The starting design is an 80-residue minibinder that lies against a PadR family transcriptional regulator from Amygdalobacter, making most of its contacts through its second helix.

Target sequence: MGGDKTGMYYSVSAQLIECMILAIVAKADSYGYEISRSIKQVADIKESTLYPILKRLVNSSFLTTYEEEIQGRRRKYYHLTEEGQGQLAMLRSEWKTYRSVLDAIIVEGKTYDE

Starting binder sequence: GELLRKKIKKKILEKIYDKLENIERKLTIEYNDLIEKGDDIEKAIEVKKEIEAVDAVADDVSDEIFFLFEEIDELEEELQ

Modelled complex:
Amino acid sequence: MGGDKTGMYYSVSAQLIECMILAIVAKADSYGYEISRSIKQVADIKESTLYPILKRLVNSSFLTTYEEEIQGRRRKYYHLTEEGQGQLAMLRSEWKTYRSVLDAIIVEGKTYDE
Amino acid sequence: GELLRKKIKKKILEKIYDKLENIERKLTIEYNDLIEKGDDIEKAIEVKKEIEAVDAVADDVSDEIFFLFEEIDELEEELQ
């Protein structure tokens, strides 16, 4: 389990992938290949895994889609909705808490009672 | 049928995409080595152009895979 194609030792959960997708799209409307390349910096994710997550985010109204023609080819863009902005804010808050607890244990050696 | 043909096409494109990723990874390693050594700028430029070409093809293949995912999902929902 140490190291995958990305060179990262720790795996990334589906919840973190969801958070990263929302954060990427929050910065600018994005499309599947661009999202995939960004996620692959930290996780060896296949399109067969990525697409269902994107579909779920659209079905949950956190993302919407539209098509654009680029050089004669259609391309599906994802846009962060107002509901998605709220979800991202919640996920960022949860990440901050999670990171702090991990640091306390991993870096500082604290136990639950400390 | 149409559903089976789309599933087969998607599997083929996914295999092609995986091969393109492998090629790009190898070229990127080569490019980084050339930049680190710094003594063959013409080769580094050539390799970078190859990376850009592979990336453009991978981008196109990825778009088609994502559209096929949507089309397959729609067809499967119609059968339910």

All structures and outcomes here are model predictions, untested by experiment.

On binder helix 2, Phe66 nestles among target Gly32, Glu47, Leu50, Tyr51 and Leu54, flanked by binder Phe67 and Phe69. The binder's Asp55, Asp59, Asp60, Asp63, Glu70 and Glu71 form salt bridges with target arginines and lysine. From helix 1, Tyr17 rests on target Tyr33 and Glu47, while Asp18 and Glu21 pair with target Lys46 and Lys40. Each step substitutes binder residues in the best design so far.

## Step 1: p.Glu21Lys, p.Phe69Asp

In silico, this variant's affinity falls far below that of the starting design. Binder position 21 trades its salt bridge with target Lys40 for a hydrogen bond to target Tyr33. Where Phe69 covered target Glu47, Ser48 and Tyr51, Asp69 reaches only Tyr51. Charge reversal and lost packing may both contribute.

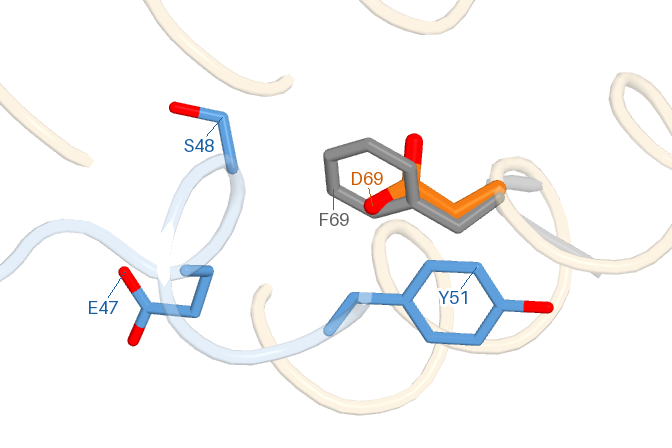
The p.Phe69Asp substitution, old side chain in gray and new in orange, with target Glu47, Ser48 and Tyr51 in blue. Only one of the repeated predictions is pictured each time, with dashes for its possible hydrogen bonds; the discussion ignores those that don't recur across predictions.

## Step 2: p.Asp59Tyr, p.Glu70Trp

The computed call on this pair is worse. Binder Tyr59 adds packing against target Tyr31, and Trp70 spreads over target Lys55, Val58, Lys76 and Tyr78. However, their predecessors' salt bridges to target Arg75 and Lys76 disappear, and the extra aromatic surface apparently does not compensate.

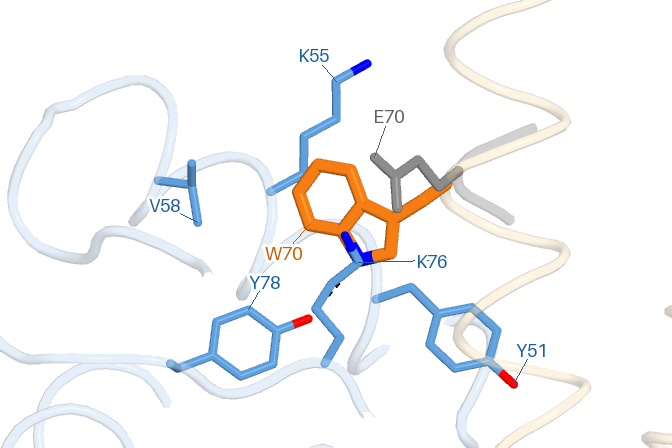
The p.Glu70Trp substitution among target Tyr51, Lys55, Val58, Lys76 and Tyr78.

## Step 3: p.Glu24Ser, p.Phe67Leu, p.Glu70Arg, p.Asp73Asn

Against the target, this variant is predicted to perform far worse than the best design so far. It cannot be placed reliably, so its contacts are unknown. Plausible liabilities include removing the Phe67 ring from target Glu67, Arg74 and Arg75, and putting a positive charge near target Lys76.

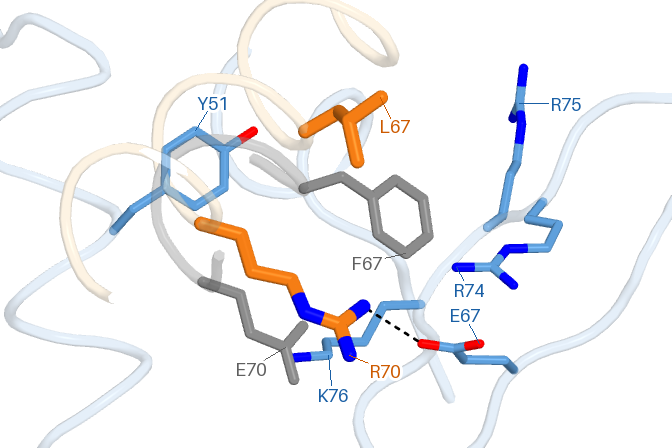
The p.Phe67Leu and p.Glu70Arg substitutions with target Glu67, Arg74, Arg75 and Lys76.

## Step 4: p.Ala58Tyr, p.Phe67Glu

Modelled affinity declines steeply. Binder Tyr58 touches target Tyr33, as alanine did, but the new glutamate finds no lasting partner where Phe67 lay across the target's strands. Binder Tyr17 also leaves target Tyr33, and Glu71 loses target Arg74. Nearby arginines seem insufficient reason to replace a ring with an acid.

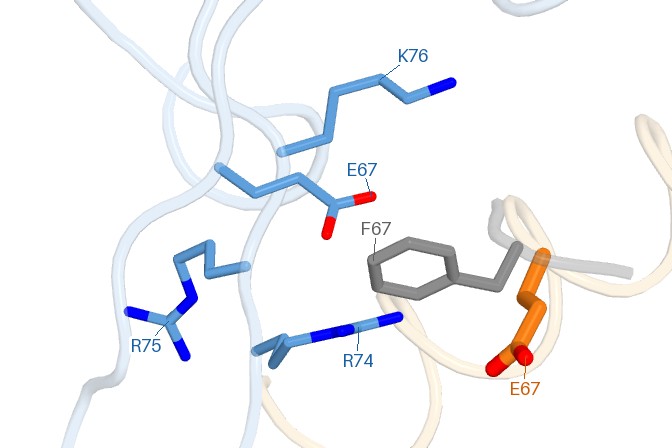
The p.Phe67Glu substitution beside target Glu67, Arg74, Arg75 and Lys76.

## Step 5: p.Asp55Trp, p.Ala58Met

The predicted call is no real difference, and neither substitution is kept. Binder Trp55 leans on target Arg37, giving up aspartate's salt bridge there and its contacts with target Tyr33. Met58 still touches that tyrosine. New packing may offset the lost polar interactions.

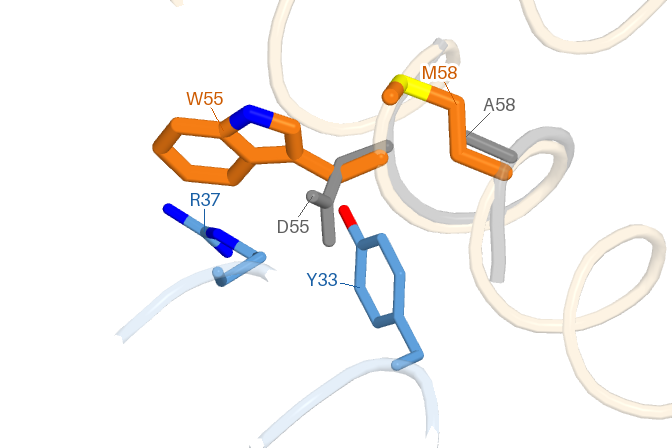
The p.Asp55Trp and p.Ala58Met substitutions with target Tyr33 and Arg37.

## Step 6: p.Phe66Tyr, p.Glu70Tyr

This variant performs worse against the target in the model. Binder Tyr66 retains target Gly32 and Tyr51 but loses Glu47, Leu50 and Leu54, suggesting that a hydroxyl fits this largely nonpolar site poorly. Tyr70 hydrogen-bonds to target Tyr78 but cannot form the salt bridge with target Lys76, another possible cost.

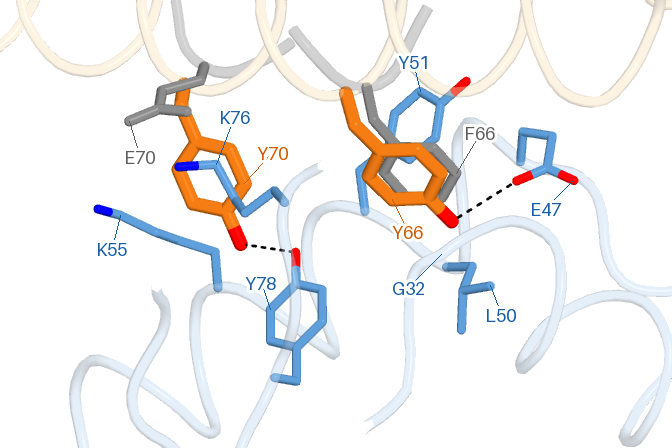
The p.Phe66Tyr and p.Glu70Tyr substitutions with target Gly32, Leu50, Tyr51, Lys76 and Tyr78.

## Step 7: p.Ala58Leu, p.Asp59Arg, p.Asp63Glu, p.Phe66Asp

Computed affinity drops sharply. No dependable arrangement of the complex emerges, so only the old contacts offer clues. Binder Asp66 would put charge into the site phenylalanine filled, and Arg59 would face its former salt-bridge partner, target Arg75, with like charge.

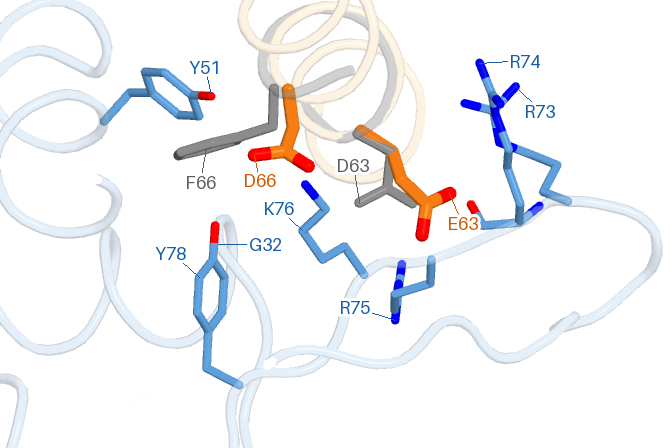
The p.Phe66Asp and p.Asp63Glu substitutions, laid onto the earlier design's pose, with target Gly32, Tyr51 and Arg75.

## Step 8: p.Asp60Asn

The model's call is essentially no difference, so Asp60 stays. Its salt bridge with target Arg73 becomes a hydrogen bond and packing against the same residue. A neutral polar side chain appears sufficient here.

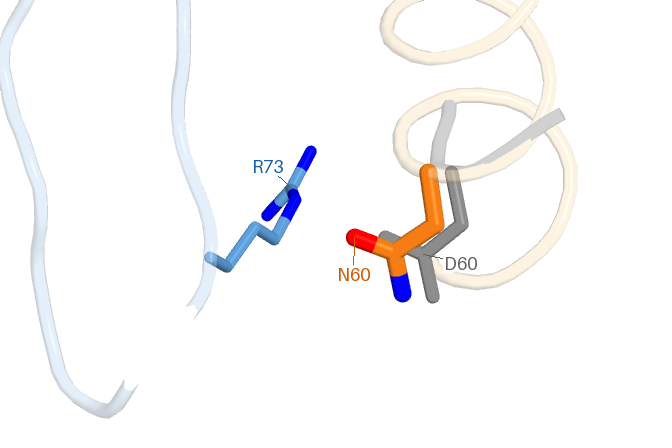
The p.Asp60Asn substitution next to target Arg73.

## Step 9: p.Ala58Gly, p.Glu64Arg, p.Glu70Asn, p.Glu71Leu

Predicted performance is worse than that of the best design so far, still the starting sequence. Binder positions 70 and 71 lose their salt bridges to target Lys76 and Arg74, and Phe67 slips off target Arg74 and Arg75. Gly58 only grazes target Tyr33, and Arg64 has no consistent partner. The cost cannot be assigned to any one substitution.

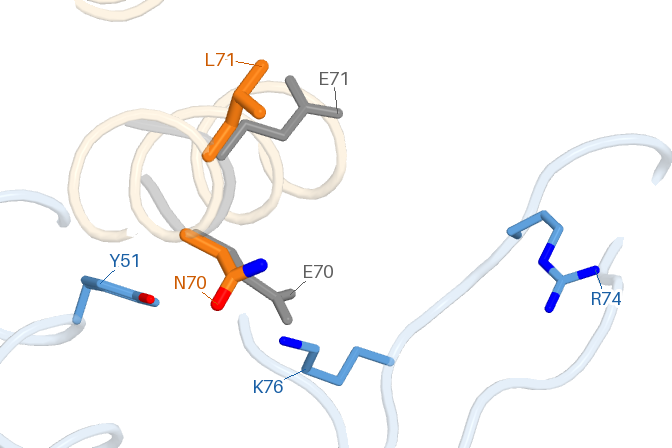
The p.Glu70Asn and p.Glu71Leu substitutions with target Tyr51, Arg74 and Lys76.

## Step 10: p.Glu21Trp, p.Asp55Phe, p.Asp63Ile, p.Phe67Leu

In silico, affinity is much lower. The binder's placement is too uncertain to read contacts from. Removing the acids that paired with target Lys40, Arg37 and Arg75 probably hurts, as may shrinking binder Phe67.

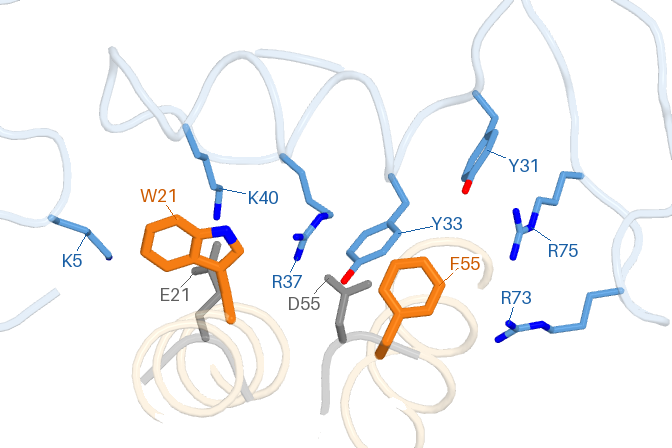
The p.Asp55Phe and p.Glu21Trp substitutions with target Tyr33, Arg37 and Lys40.

## Step 11: p.Ala58Lys, p.Asp63Asn

The computed call is better, and both substitutions are carried forward. Binder Lys58 keeps the packing against target Tyr33. Asn63 exchanges a salt bridge with target Arg75 for packing against it and a hydrogen bond to the backbone of target Arg74. Hydrogen bonds also appear from binder Asp59 to target Tyr31 and from binder Ser62 to target Glu47. This network may explain the gain, though neither substitution is tested alone.

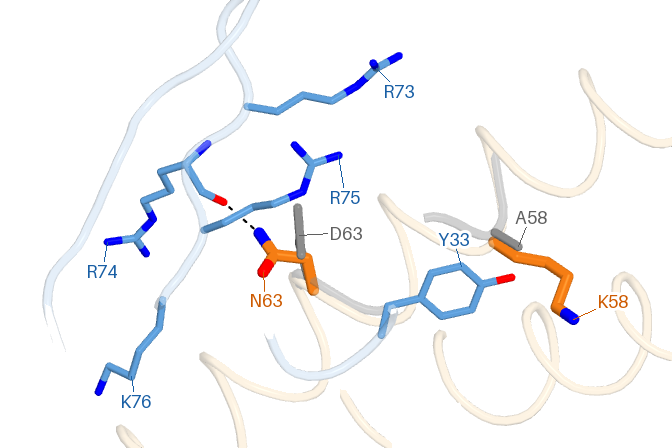
The p.Asp63Asn and p.Ala58Lys substitutions with target Tyr33, Arg74 and Arg75.

## Step 12: p.Glu70Arg, p.Glu77Val

Against the target, this pair is expected to do worse than the new best design. Binder Arg70 finds a salt bridge with target Glu67 but sits near the positive target Arg74 and Lys76. Val77 forfeits the bridge that Glu77 makes with target Lys55. Both changes seem to weaken the match to this basic surface.

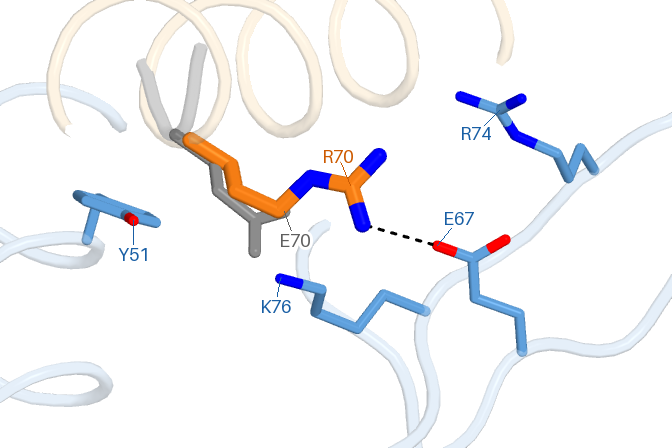
The p.Glu70Arg substitution among target Tyr51, Glu67, Arg74 and Lys76.

## Step 13: p.Tyr17Asn, p.Asp59His

Modelled affinity is on par with the best design so far, which stays unchanged. Binder His59 preserves the contacts with target Tyr31 and Tyr33 without bridging to target Arg75. Asn17 gives up tyrosine's packing but hydrogen-bonds to target Glu47, which binder Ile65 now touches. The salt bridge at position 59 looks replaceable in this setting.

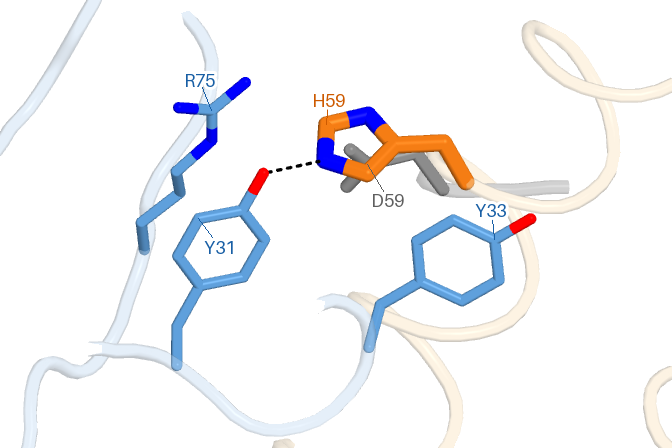
The p.Asp59His substitution with target Tyr31, Tyr33 and Arg75.

## Step 14: p.Glu21Ala, p.Asp59Ala

The predicted call here is worse. Binder Ala21 loses the bridge to target Lys40, while Ala59 keeps target Tyr33 but loses Tyr31 and Arg75. Comparison with the histidine variant points to the missing Tyr31 or Lys40 interactions as the likelier cost.

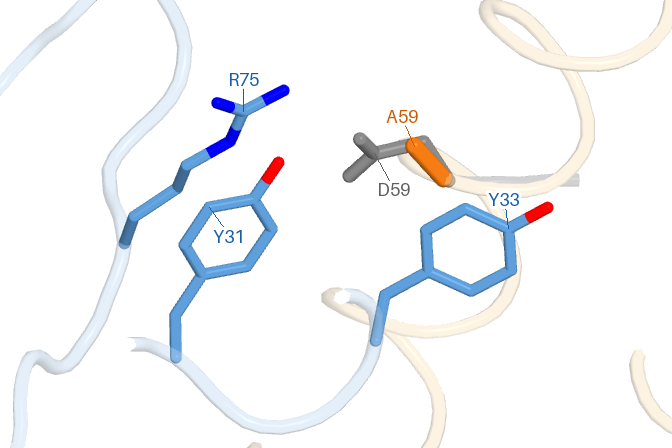
The p.Asp59Ala substitution with target Tyr31, Tyr33 and Arg75.

## Step 15: p.Asn63Glu, p.Glu70Asp

In the model, this variant performs about as well as the best design so far and is not adopted. Binder Glu63 still lies against target Arg75, with its backbone hydrogen-bond partner shifting from target Arg74 to Lys76. Asp70 keeps the Lys76 salt bridge and adds contact with target Tyr51. A level result can mean neutral changes or opposing ones.

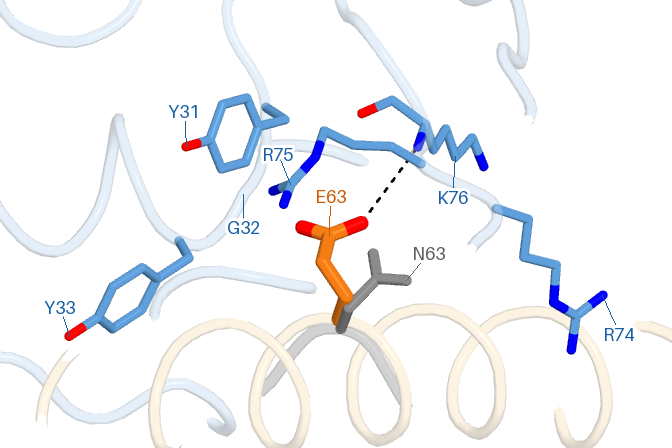
The p.Asn63Glu substitution with target Tyr31, Arg74, Arg75 and Lys76.

## Step 16: p.Tyr17Leu, p.Asn63Asp

Computed affinity is about unchanged, and neither substitution is kept. Binder Leu17 and Ile65 rest against target Glu47, while the restored Asp63 only brushes target Arg73, Arg74 and Arg75. This cautions against crediting Asn63 alone for step 11, although Leu17 could be masking a loss.

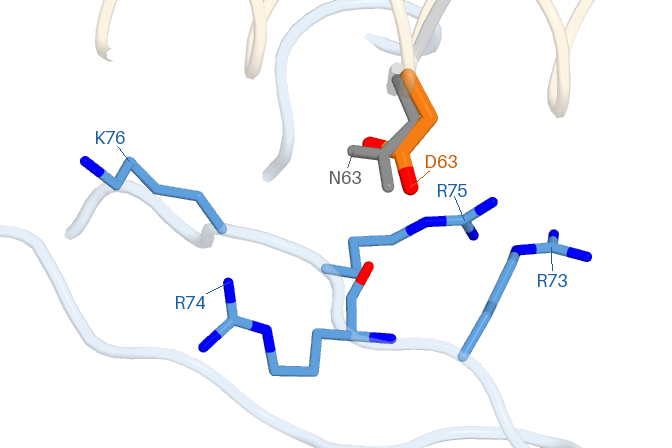
The p.Asn63Asp substitution beside target Arg73, Arg74, Arg75 and Lys76.

## Step 17: p.Glu70Asp

The model's call is better, and Asp70 is carried forward. One methylene shorter than glutamate, it holds the salt bridge with target Lys76 while packing against target Tyr51 and hydrogen-bonding to it. That apparently outweighs the lost bridge between binder Glu77 and target Lys55. It also suggests that Glu63 cancelled this benefit in step 15.

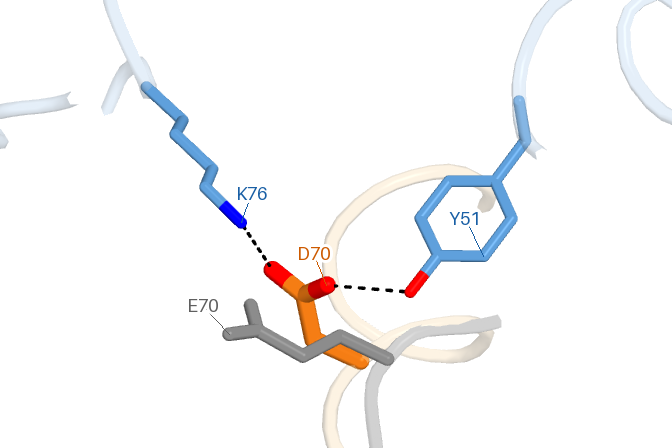
The p.Glu70Asp substitution with target Tyr51 and Lys76.

## Step 18: p.Gly1Asn, p.Tyr17Leu, p.Arg25Lys, p.Phe69Met

Against the target, this variant is predicted to outperform the best design so far, and all four substitutions are kept. Binder positions 1 and 25 make no persistent contact before or after, and Leu17 only skims target Glu47. Met69 lies on target Glu47 and Tyr51, where Phe69 touched Ser48 and Tyr51.

Binder Ser62 and Ile65 gain packing against target Glu47, and Asp73 against target Tyr51, though Phe66 loses target Leu54. Flexible methionine may let the helix settle more snugly, but its contribution is not isolated.

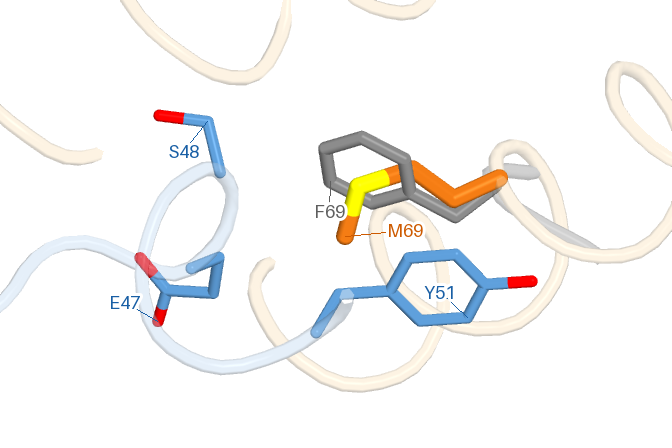
The p.Phe69Met substitution with target Glu47, Ser48 and Tyr51.

## Step 19: p.Asn63Trp

In silico, affinity declines, so Asn63 stays. Tryptophan packs against target Arg73 instead of Arg75 and hydrogen-bonds to the backbone of target Arg74. Binder Asp59, Asp60 and Phe67 lose packing with target Tyr31, Arg73 and Glu67, respectively, suggesting that the bulky ring displaces its neighbors.

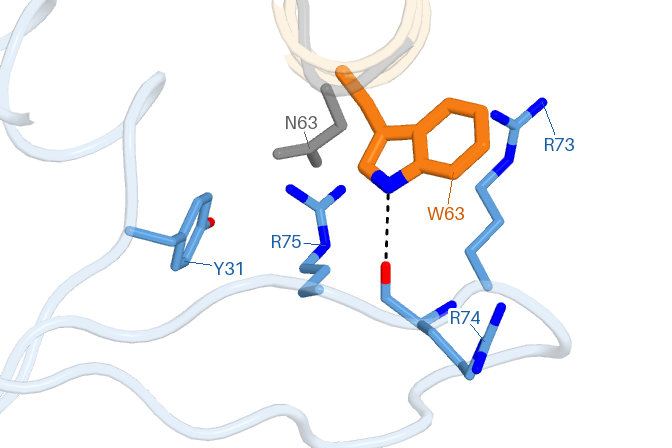
The p.Asn63Trp substitution among target Tyr31, Arg73, Arg74 and Arg75.

## The final design

The best design overall comes from step 18 and is predicted to bind far better than the start. It carries p.Gly1Asn, p.Tyr17Leu, p.Arg25Lys, p.Ala58Lys, p.Asp63Asn, p.Phe69Met and p.Glu70Asp.

Final binder sequence: NELLRKKIKKKILEKILDKLENIEKKLTIEYNDLIEKGDDIEKAIEVKKEIEAVDAVKDDVSNEIFFLMDEIDELEEELQ

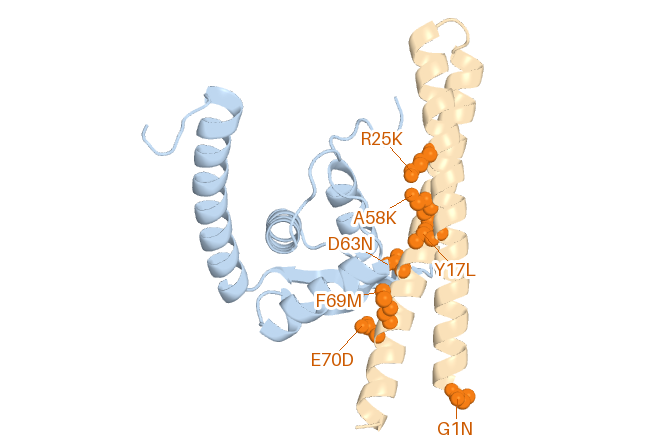
The whole final complex, with the target in pale blue, the binder in pale orange and side chains that differ from the start as orange spheres.

## What this target wants

The predictions favor a helix with a nonpolar center. Binder Phe66 fills the site by target Gly32, Leu50 and Tyr51, and Phe67 covers target Glu67, Arg74 and Arg75. Every variant replacing either ring fares worse, though always with other substitutions present. Binder position 69 appears to suit a nonpolar side chain, with methionine in the best design.

Around this center, the predictions favor acids facing target bases. The clearest case is binder Asp70, which engages both target Lys76 and Tyr51. Binder Asp18, Glu21, Asp55, Asp59, Asp60, Asp73 and Glu77 also form salt bridges in the final complex, but charge is not needed everywhere. Position 60 accepts asparagine, and in combinations, position 55 accepts tryptophan and position 59 a histidine that still reaches target Tyr31. Binder position 17 is tolerant, and position 63 seems best served by a compact polar residue, with asparagine favored alongside Lys58.

The predictions argue against tryptophan at binder position 63. With less certainty, because the changes come in groups, they also argue against acids at 66, 67 or 69, removing the acid at 21, trimming 59 to alanine, and neutral or positive side chains at 70.